# Reading a nanobody interface on the iron donor protein CyaY

A lone tryptophan stood out on the face of the iron donor protein CyaY examined here. It lay on a β-sheet among small, polar and charged side chains, with acidic loops along the border.

Target sequence: MLRRRLSGSSVSMTNQEYLHLADACLDRVANWLEGLDPEEVDYSTTDGMVSLDFPDGKKFVLNRQSGNSQMWLAAGVRAWHYNWSPESQAWLDDKDQHELYARIAEVVGEKIGRTVTL

Starting nanobody: QWQLVESGGGLVQAGGSLRLSCTASGFTFSLSSMGWYRQTAGNEREWVAFIRMSGRTSYADSVKGRFTISRDNAKNTVYLQMNSLKPEDTAVYYCAATAPIVTPDEFLVDEYWGQGTPVTVSS

In silico complex, binder last:
Amino acid sequence: MLRRRLSGSSVSMTNQEYLHLADACLDRVANWLEGLDPEEVDYSTTDGMVSLDFPDGKKFVLNRQSGNSQMWLAAGVRAWHYNWSPESQAWLDDKDQHELYARIAEVVGEKIGRTVTL
Amino acid sequence: QWQLVESGGGLVQAGGSLRLSCTASGFTFSLSSMGWYRQTAGNEREWVAFIRMSGRTSYADSVKGRFTISRDNAKNTVYLQMNSLKPEDTAVYYCAATAPIVTPDEFLVDEYWGQGTPVTVSS
Repeated sequence: MLRRRLSGSSVSMTNQEYLHLADACLDRVANWLEGLDPEEVDYSTTDGMVSLDFPDGKKFVLNRQSGNSQMWLAAGVRAWHYNWSPESQAWLDDKDQHELYARIAEVVGEKIGRTVTL
Repeated sequence: QWQLVESGGGLVQAGGSLRLSCTASGFTFSLSSMGWYRQTAGNEREWVAFIRMSGRTSYADSVKGRFTISRDNAKNTVYLQMNSLKPEDTAVYYCAATAPIVTPDEFLVDEYWGQGTPVTVSS
């Protein structure tokens, strides 16, 4: 009987490890938003989600997606999906590898008309 | 299936008042930003007012002091109280919502529009 083993370099995150990292991400973004002017951007949180509200009625949303072990960001018609990189200690887009917090600062800054950093 | 249903439009004399209502279903109303737009024939829709999920409001300059937007999350309803109406306020009024759609497979923020309720202000 021959068994093939795929020796994995694959990163195997437990669901508990994922939830810890995902919730820390949501907390960091919420704490950052608390320091901004609510007249420019307001926010609220629910389990697994931070919702950003702008004066023109538009919303951006950051959500944990446990089924894929990802963080998902929606900003208008644009949306991105992020994987945790243990090597970079960062959430990286699954298509072009841009960094999540830099993207959040970029799209919020575009919306409120000034440069912000996360 | 989402739905936005406006009501409360009609004919009113200048100086009068109307209260528009918009009842929502099919999305999480408490997570939504709600608004009112209006449109006259041959023109683009004009923003009138927004109310964000926090309850913060904003208004177009042309209606400030005369119109009040409010929401009742228990009834999934947003209101527009229109006072001191002018003939220039004559338009079809549309309810709009921006809300997340969350499913196991998809995550979107989308815009929803009602069918409109006509308001005529006679001199």

Every structure and outcome here came from computation, and none from measurement. Residues were numbered sequentially along each chain, without an antibody numbering scheme. Each design was built on, and compared with, the best so far, called the incumbent.

## 1. p.Thr98Trp and p.Phe107Trp

The predicted consequence of p.Thr98Trp and p.Phe107Trp for complex formation was a loss. Both mutations put a bulky indole into the binder's CDR3. Neither this design nor the start could be placed reliably on CyaY, so contacts offered no explanation. The start remained the incumbent.

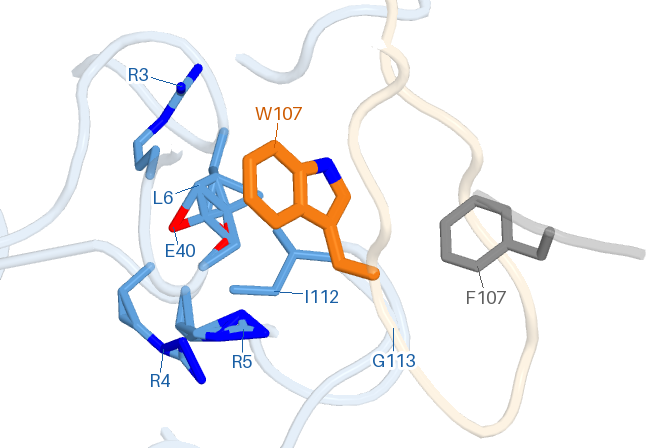
The p.Phe107Trp site, with the old binder overlaid on the new pose, the old side chain gray, the new one orange, and target residues including Arg4, Leu6 and Glu40 blue. The close-ups each come from a single predicted structure, whose polar contacts are dashed; only those that persist from model to model count as bonds in the text.

## 2. p.Ser33Thr

Honestly, the p.Ser33Thr mutant looked like a large improvement in predicted binding. The binder now had a credible pose, in which Thr33 of CDR1 hydrogen-bonded to target Asp53. Threonine keeps serine's hydroxyl and adds a methyl group, which may have helped orient it. This design became the incumbent.

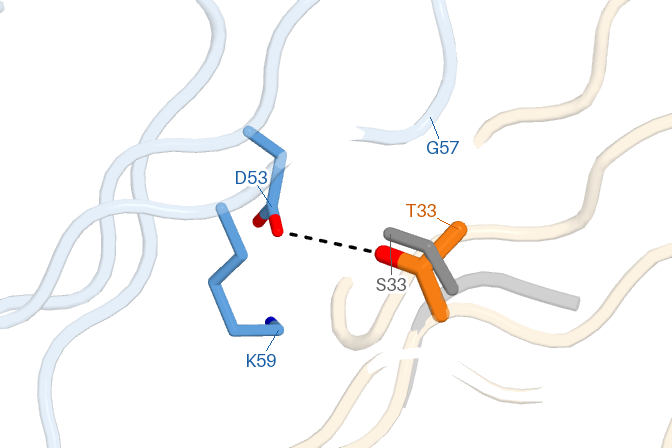
The p.Ser33Thr mutation beside target Asp53, Gly57 and Lys59.

## 3. p.Arg56Phe

The p.Arg56Phe mutation made the modelled nanobody bind far worse. Arg56 in CDR2 had formed a salt bridge with target Glu39 and rested against Asp42. Phenylalanine touched both, plus Pro38, but could not pair with their charges, which probably explained the decline. Contacts also shifted elsewhere, and arginine stayed.

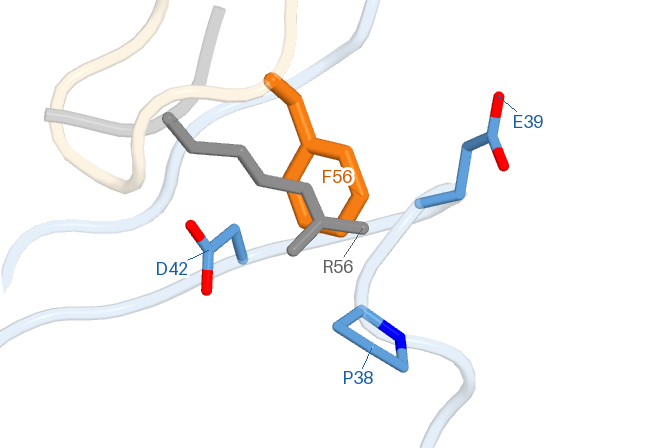
The p.Arg56Phe mutation beside target Pro38, Glu39 and Asp42.

## 4. p.Thr98Gln

The p.Thr98Gln variant was predicted to bind less strongly. Binder Thr98 had hydrogen-bonded to the backbone of target Gly57, whereas the longer glutamine lay against Lys58 and Lys59. Binder Leu31, Pro100 and Phe107 also lost hydrophobic contacts. A short side chain seemed to fit better, and threonine was kept.

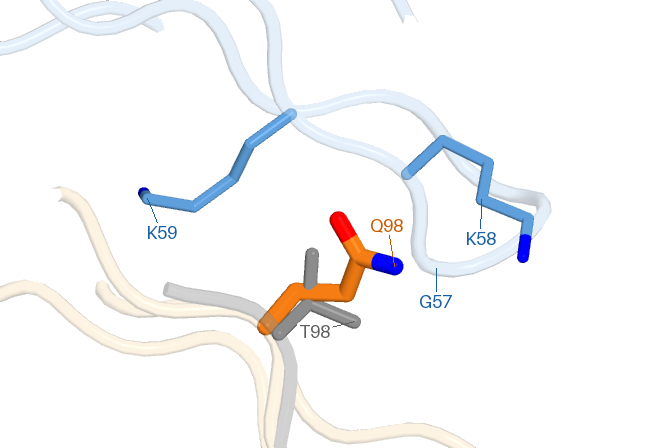
The p.Thr98Gln mutation with target Gly57, Lys58 and Lys59.

## 5. p.Phe107Thr and p.Leu108Arg

With p.Phe107Thr and p.Leu108Arg in CDR3, computed affinity rose sharply. Phe107 had covered target Val61, Asn63, Trp72, Leu73 and Ala74. Threonine gave up Leu73 and Ala74 but added a hydrogen bond to Asn63. Arg108, like the leucine before it, only grazed the target, although its charge may have suited this acidic protein. Neither mutation could take sole credit, and both entered the incumbent.

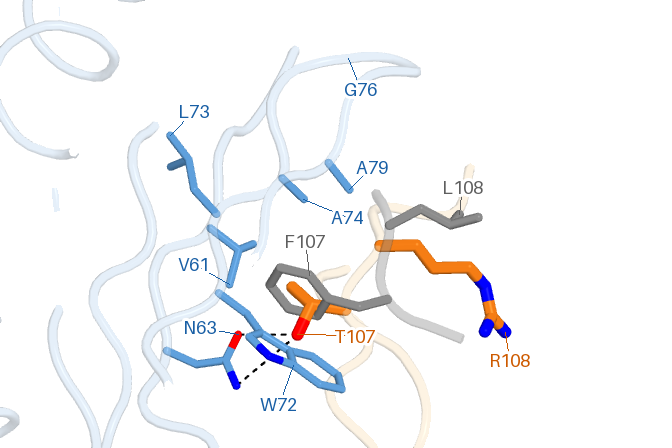
The p.Phe107Thr and p.Leu108Arg mutations with target residues including Val61, Asn63, Trp72 and Ala74.

## 6. p.Ala99Asp and p.Thr103Met

For complex formation, p.Ala99Asp with p.Thr103Met meant a predicted loss. In CDR3, Ala99 had brushed target Lys59, while aspartate found no lasting partner. Binder residue 103 kept its hydrogen bond to target Gln65, made through the backbone. These small differences did not explain the result, and both mutations were dropped.

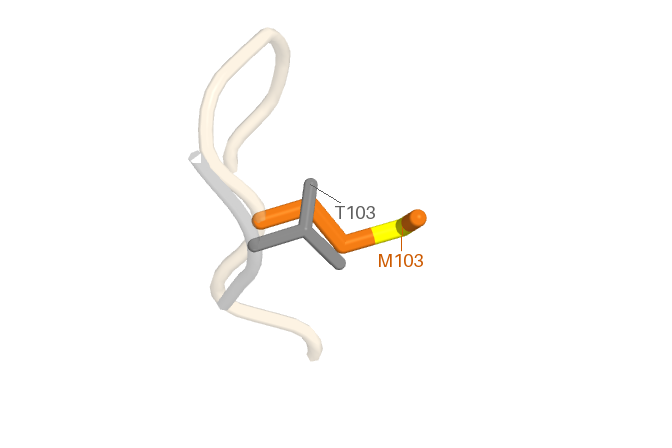
The p.Thr103Met mutation, with no target residue near enough to draw.

## 7. p.Glu106Met

The p.Glu106Met mutant looked like a step backward in the predictions. Either side chain at this CDR3 position only skimmed target Trp72, so the contacts gave no reason for the decline. The incumbent kept its glutamate.

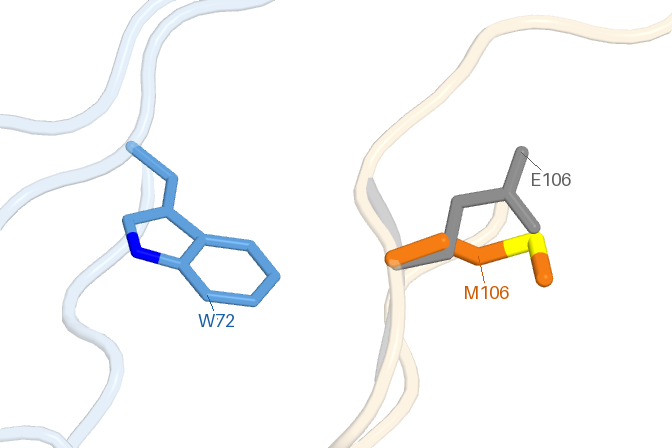
The p.Glu106Met mutation near target Trp72.

## 8. p.Glu111Gln

The p.Glu111Gln mutation left the modelled nanobody binding about as well. Glu111 in CDR3 had formed a salt bridge with target Lys58, and glutamine made no persistent contact. Exposed salt bridges often barely repay the cost of shedding water, which may have applied here. The incumbent stood.

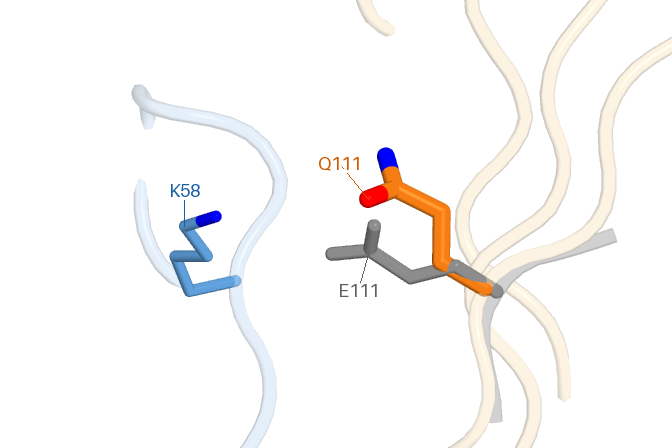
The p.Glu111Gln mutation near target Lys58.

## 9. p.Arg52Tyr

The p.Arg52Tyr variant was expected to bind much more strongly. Arg52 in CDR2 had hydrogen-bonded to the backbone of target Pro38 and Glu39 and leaned on Asp53, Phe54 and Pro55. Tyrosine retained only the Asp53 contact, so the contacts alone did not explain the gain. Perhaps its more rigid side chain cost less to hold in place. Tyr52 joined the incumbent.

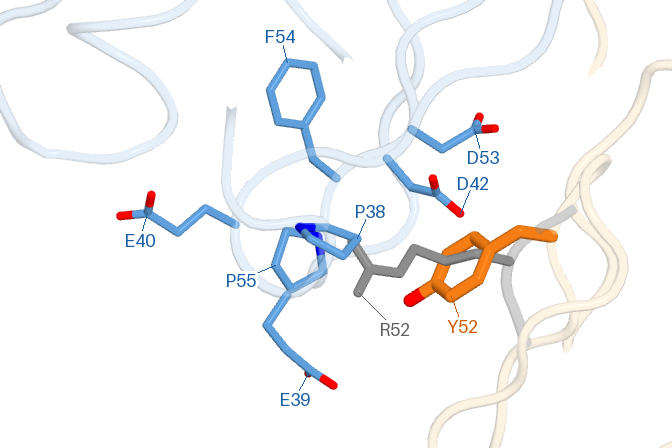
The p.Arg52Tyr mutation with target residues including Pro38, Glu39, Asp53, Phe54 and Pro55.

## 10. p.Arg108Asn

With p.Arg108Asn, predicted affinity fell steeply. Arginine had only grazed target Ala74, and asparagine grazed Ala74 and Gly76, so direct contacts explained little. Longer-range attraction between the positive charge and acidic CyaY was one plausible inference. Arg108 stayed.

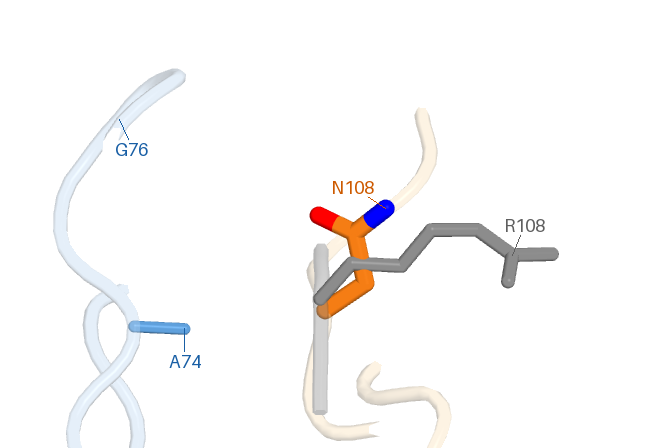
The p.Arg108Asn mutation near target Ala74 and Gly76.

## 11. p.Ser54Phe and p.Val102Ala

The computed consequence of p.Ser54Phe and p.Val102Ala was a large loss in binding. Ser54 in CDR2 had hydrogen-bonded to target Asp42 and, through its backbone, to Ser44; phenylalanine merely lay against Ser44. In CDR3, alanine scarcely reached target Asn63, where valine had packed. Either change could have been costly, and neither was kept.

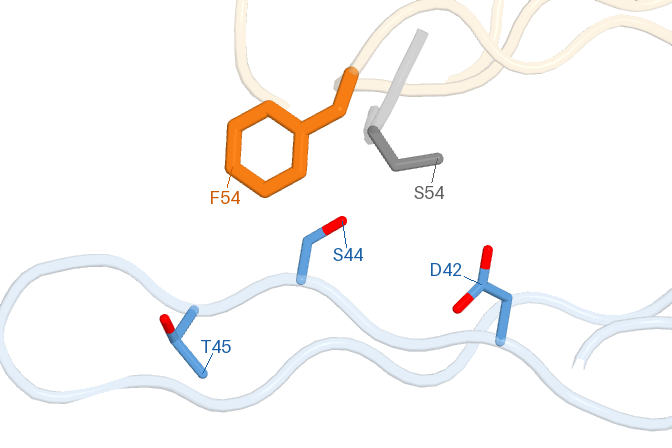
The p.Ser54Phe mutation with target Asp42, Ser44 and Thr45.

## 12. p.Thr98His and p.Val109Tyr

Frankly, the mutant carrying p.Thr98His and p.Val109Tyr looked like a long step backward in predicted binding. Histidine preserved the hydrogen bond to target Gly57 and also pressed against that residue. Tyrosine kept valine's contact with target Lys59 and added a hydrogen bond to Lys58. However, binder Thr33 lost its bond to target Asp53, suggesting that extra CDR3 bulk disturbed the fit. The incumbent was unchanged.

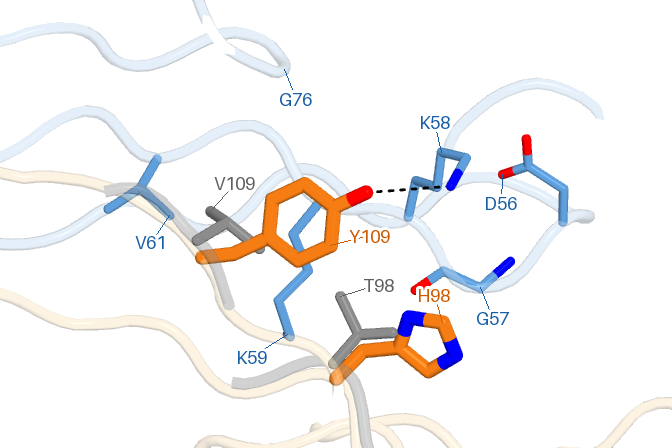
The p.Thr98His and p.Val109Tyr mutations with target residues including Gly57, Lys58 and Lys59.

## 13. p.Asp105Leu

The p.Asp105Leu mutation made little difference to modelled binding. Both side chains at this CDR3 position made only glancing contact with target Trp72, so leucine presumably buried little extra surface. Aspartate was retained.

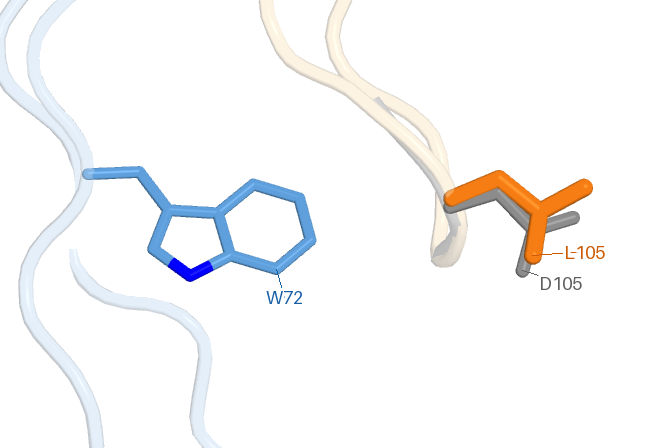
The p.Asp105Leu mutation near target Trp72.

## 14. p.Tyr52Arg and p.Glu106Asp

The variant with p.Tyr52Arg and p.Glu106Asp was predicted to bind less strongly. Arginine regained its hydrogen bonds to the target backbone and added a salt bridge to Asp42, but binder Ser54 lost its bond to target Ser44. Binder residue 106 still only skimmed target Trp72. Design 9 pointed to the loss of tyrosine as the likely cause, though Asp106 was never tested alone. Neither mutation was adopted.

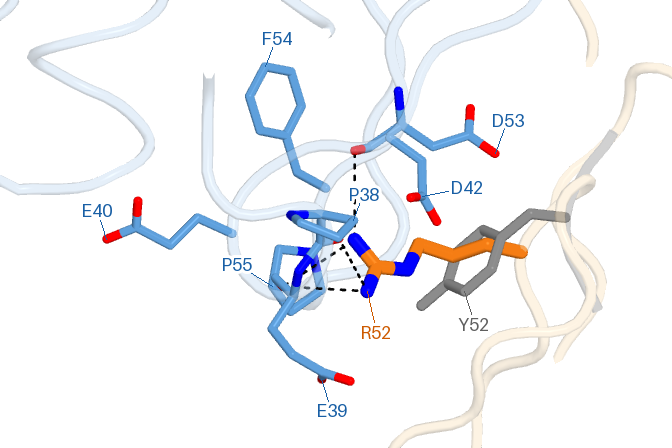
The p.Tyr52Arg mutation with target residues including Pro38, Glu39, Asp42 and Asp53.

## 15. p.Thr107Leu

With p.Thr107Leu, computed affinity stayed about where it was. Leucine gave up the hydrogen bond to target Asn63 but extended the packing to Leu73 and Ala74, while binder Pro104 gained a backbone hydrogen bond to target Gln65. These changes may have offset one another. The incumbent kept threonine.

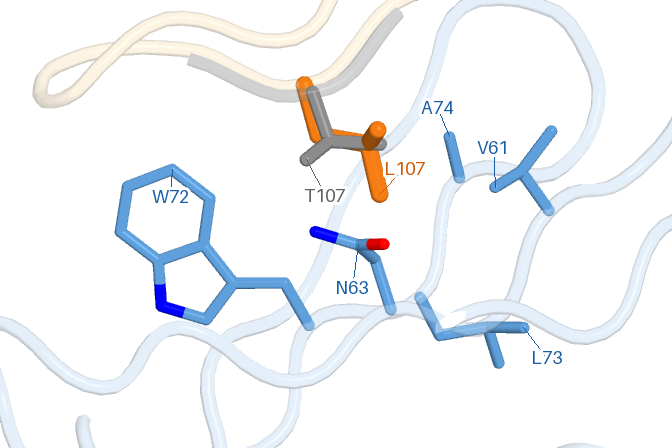
The p.Thr107Leu mutation with target Val61, Asn63, Trp72, Leu73 and Ala74.

## The resulting nanobody and what CyaY favored

Design 9 was the best overall, far ahead of the start and with a confidently predicted interface. It carried p.Ser33Thr, p.Arg52Tyr, p.Phe107Thr and p.Leu108Arg.

Final sequence: QWQLVESGGGLVQAGGSLRLSCTASGFTFSLSTMGWYRQTAGNEREWVAFIYMSGRTSYADSVKGRFTISRDNAKNTVYLQMNSLKPEDTAVYYCAATAPIVTPDETRVDEYWGQGTPVTVSS

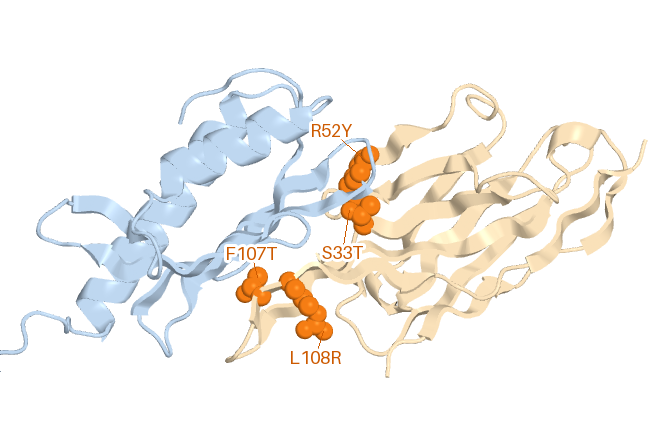
The whole final complex, with CyaY pale blue, the binder pale orange, and side chains that differ from the start as orange spheres.

On the acidic side of the site, the predictions favored small hydroxyl-bearing binder residues, with Thr33 facing target Asp53 and Ser54 facing Asp42, although Ser54 was only changed in a pair. They also favored the binder's positive Arg56 against target Glu39, and tyrosine over arginine at binder position 52.

In CDR3, they favored compact Thr98 against the backbone of target Gly57, and arginine over asparagine at 108 despite its minimal contact. Binder position 107 accepted threonine or leucine over target Val61, Asn63 and Trp72, while positions 105 and 111 each tolerated losing their charge.

The changes to avoid, by these predictions, were larger side chains at binder position 98, phenylalanine at 56 and possibly 54, methionine at 106, and removal of Arg108. Additional contacts alone were a poor guide to better predicted binding.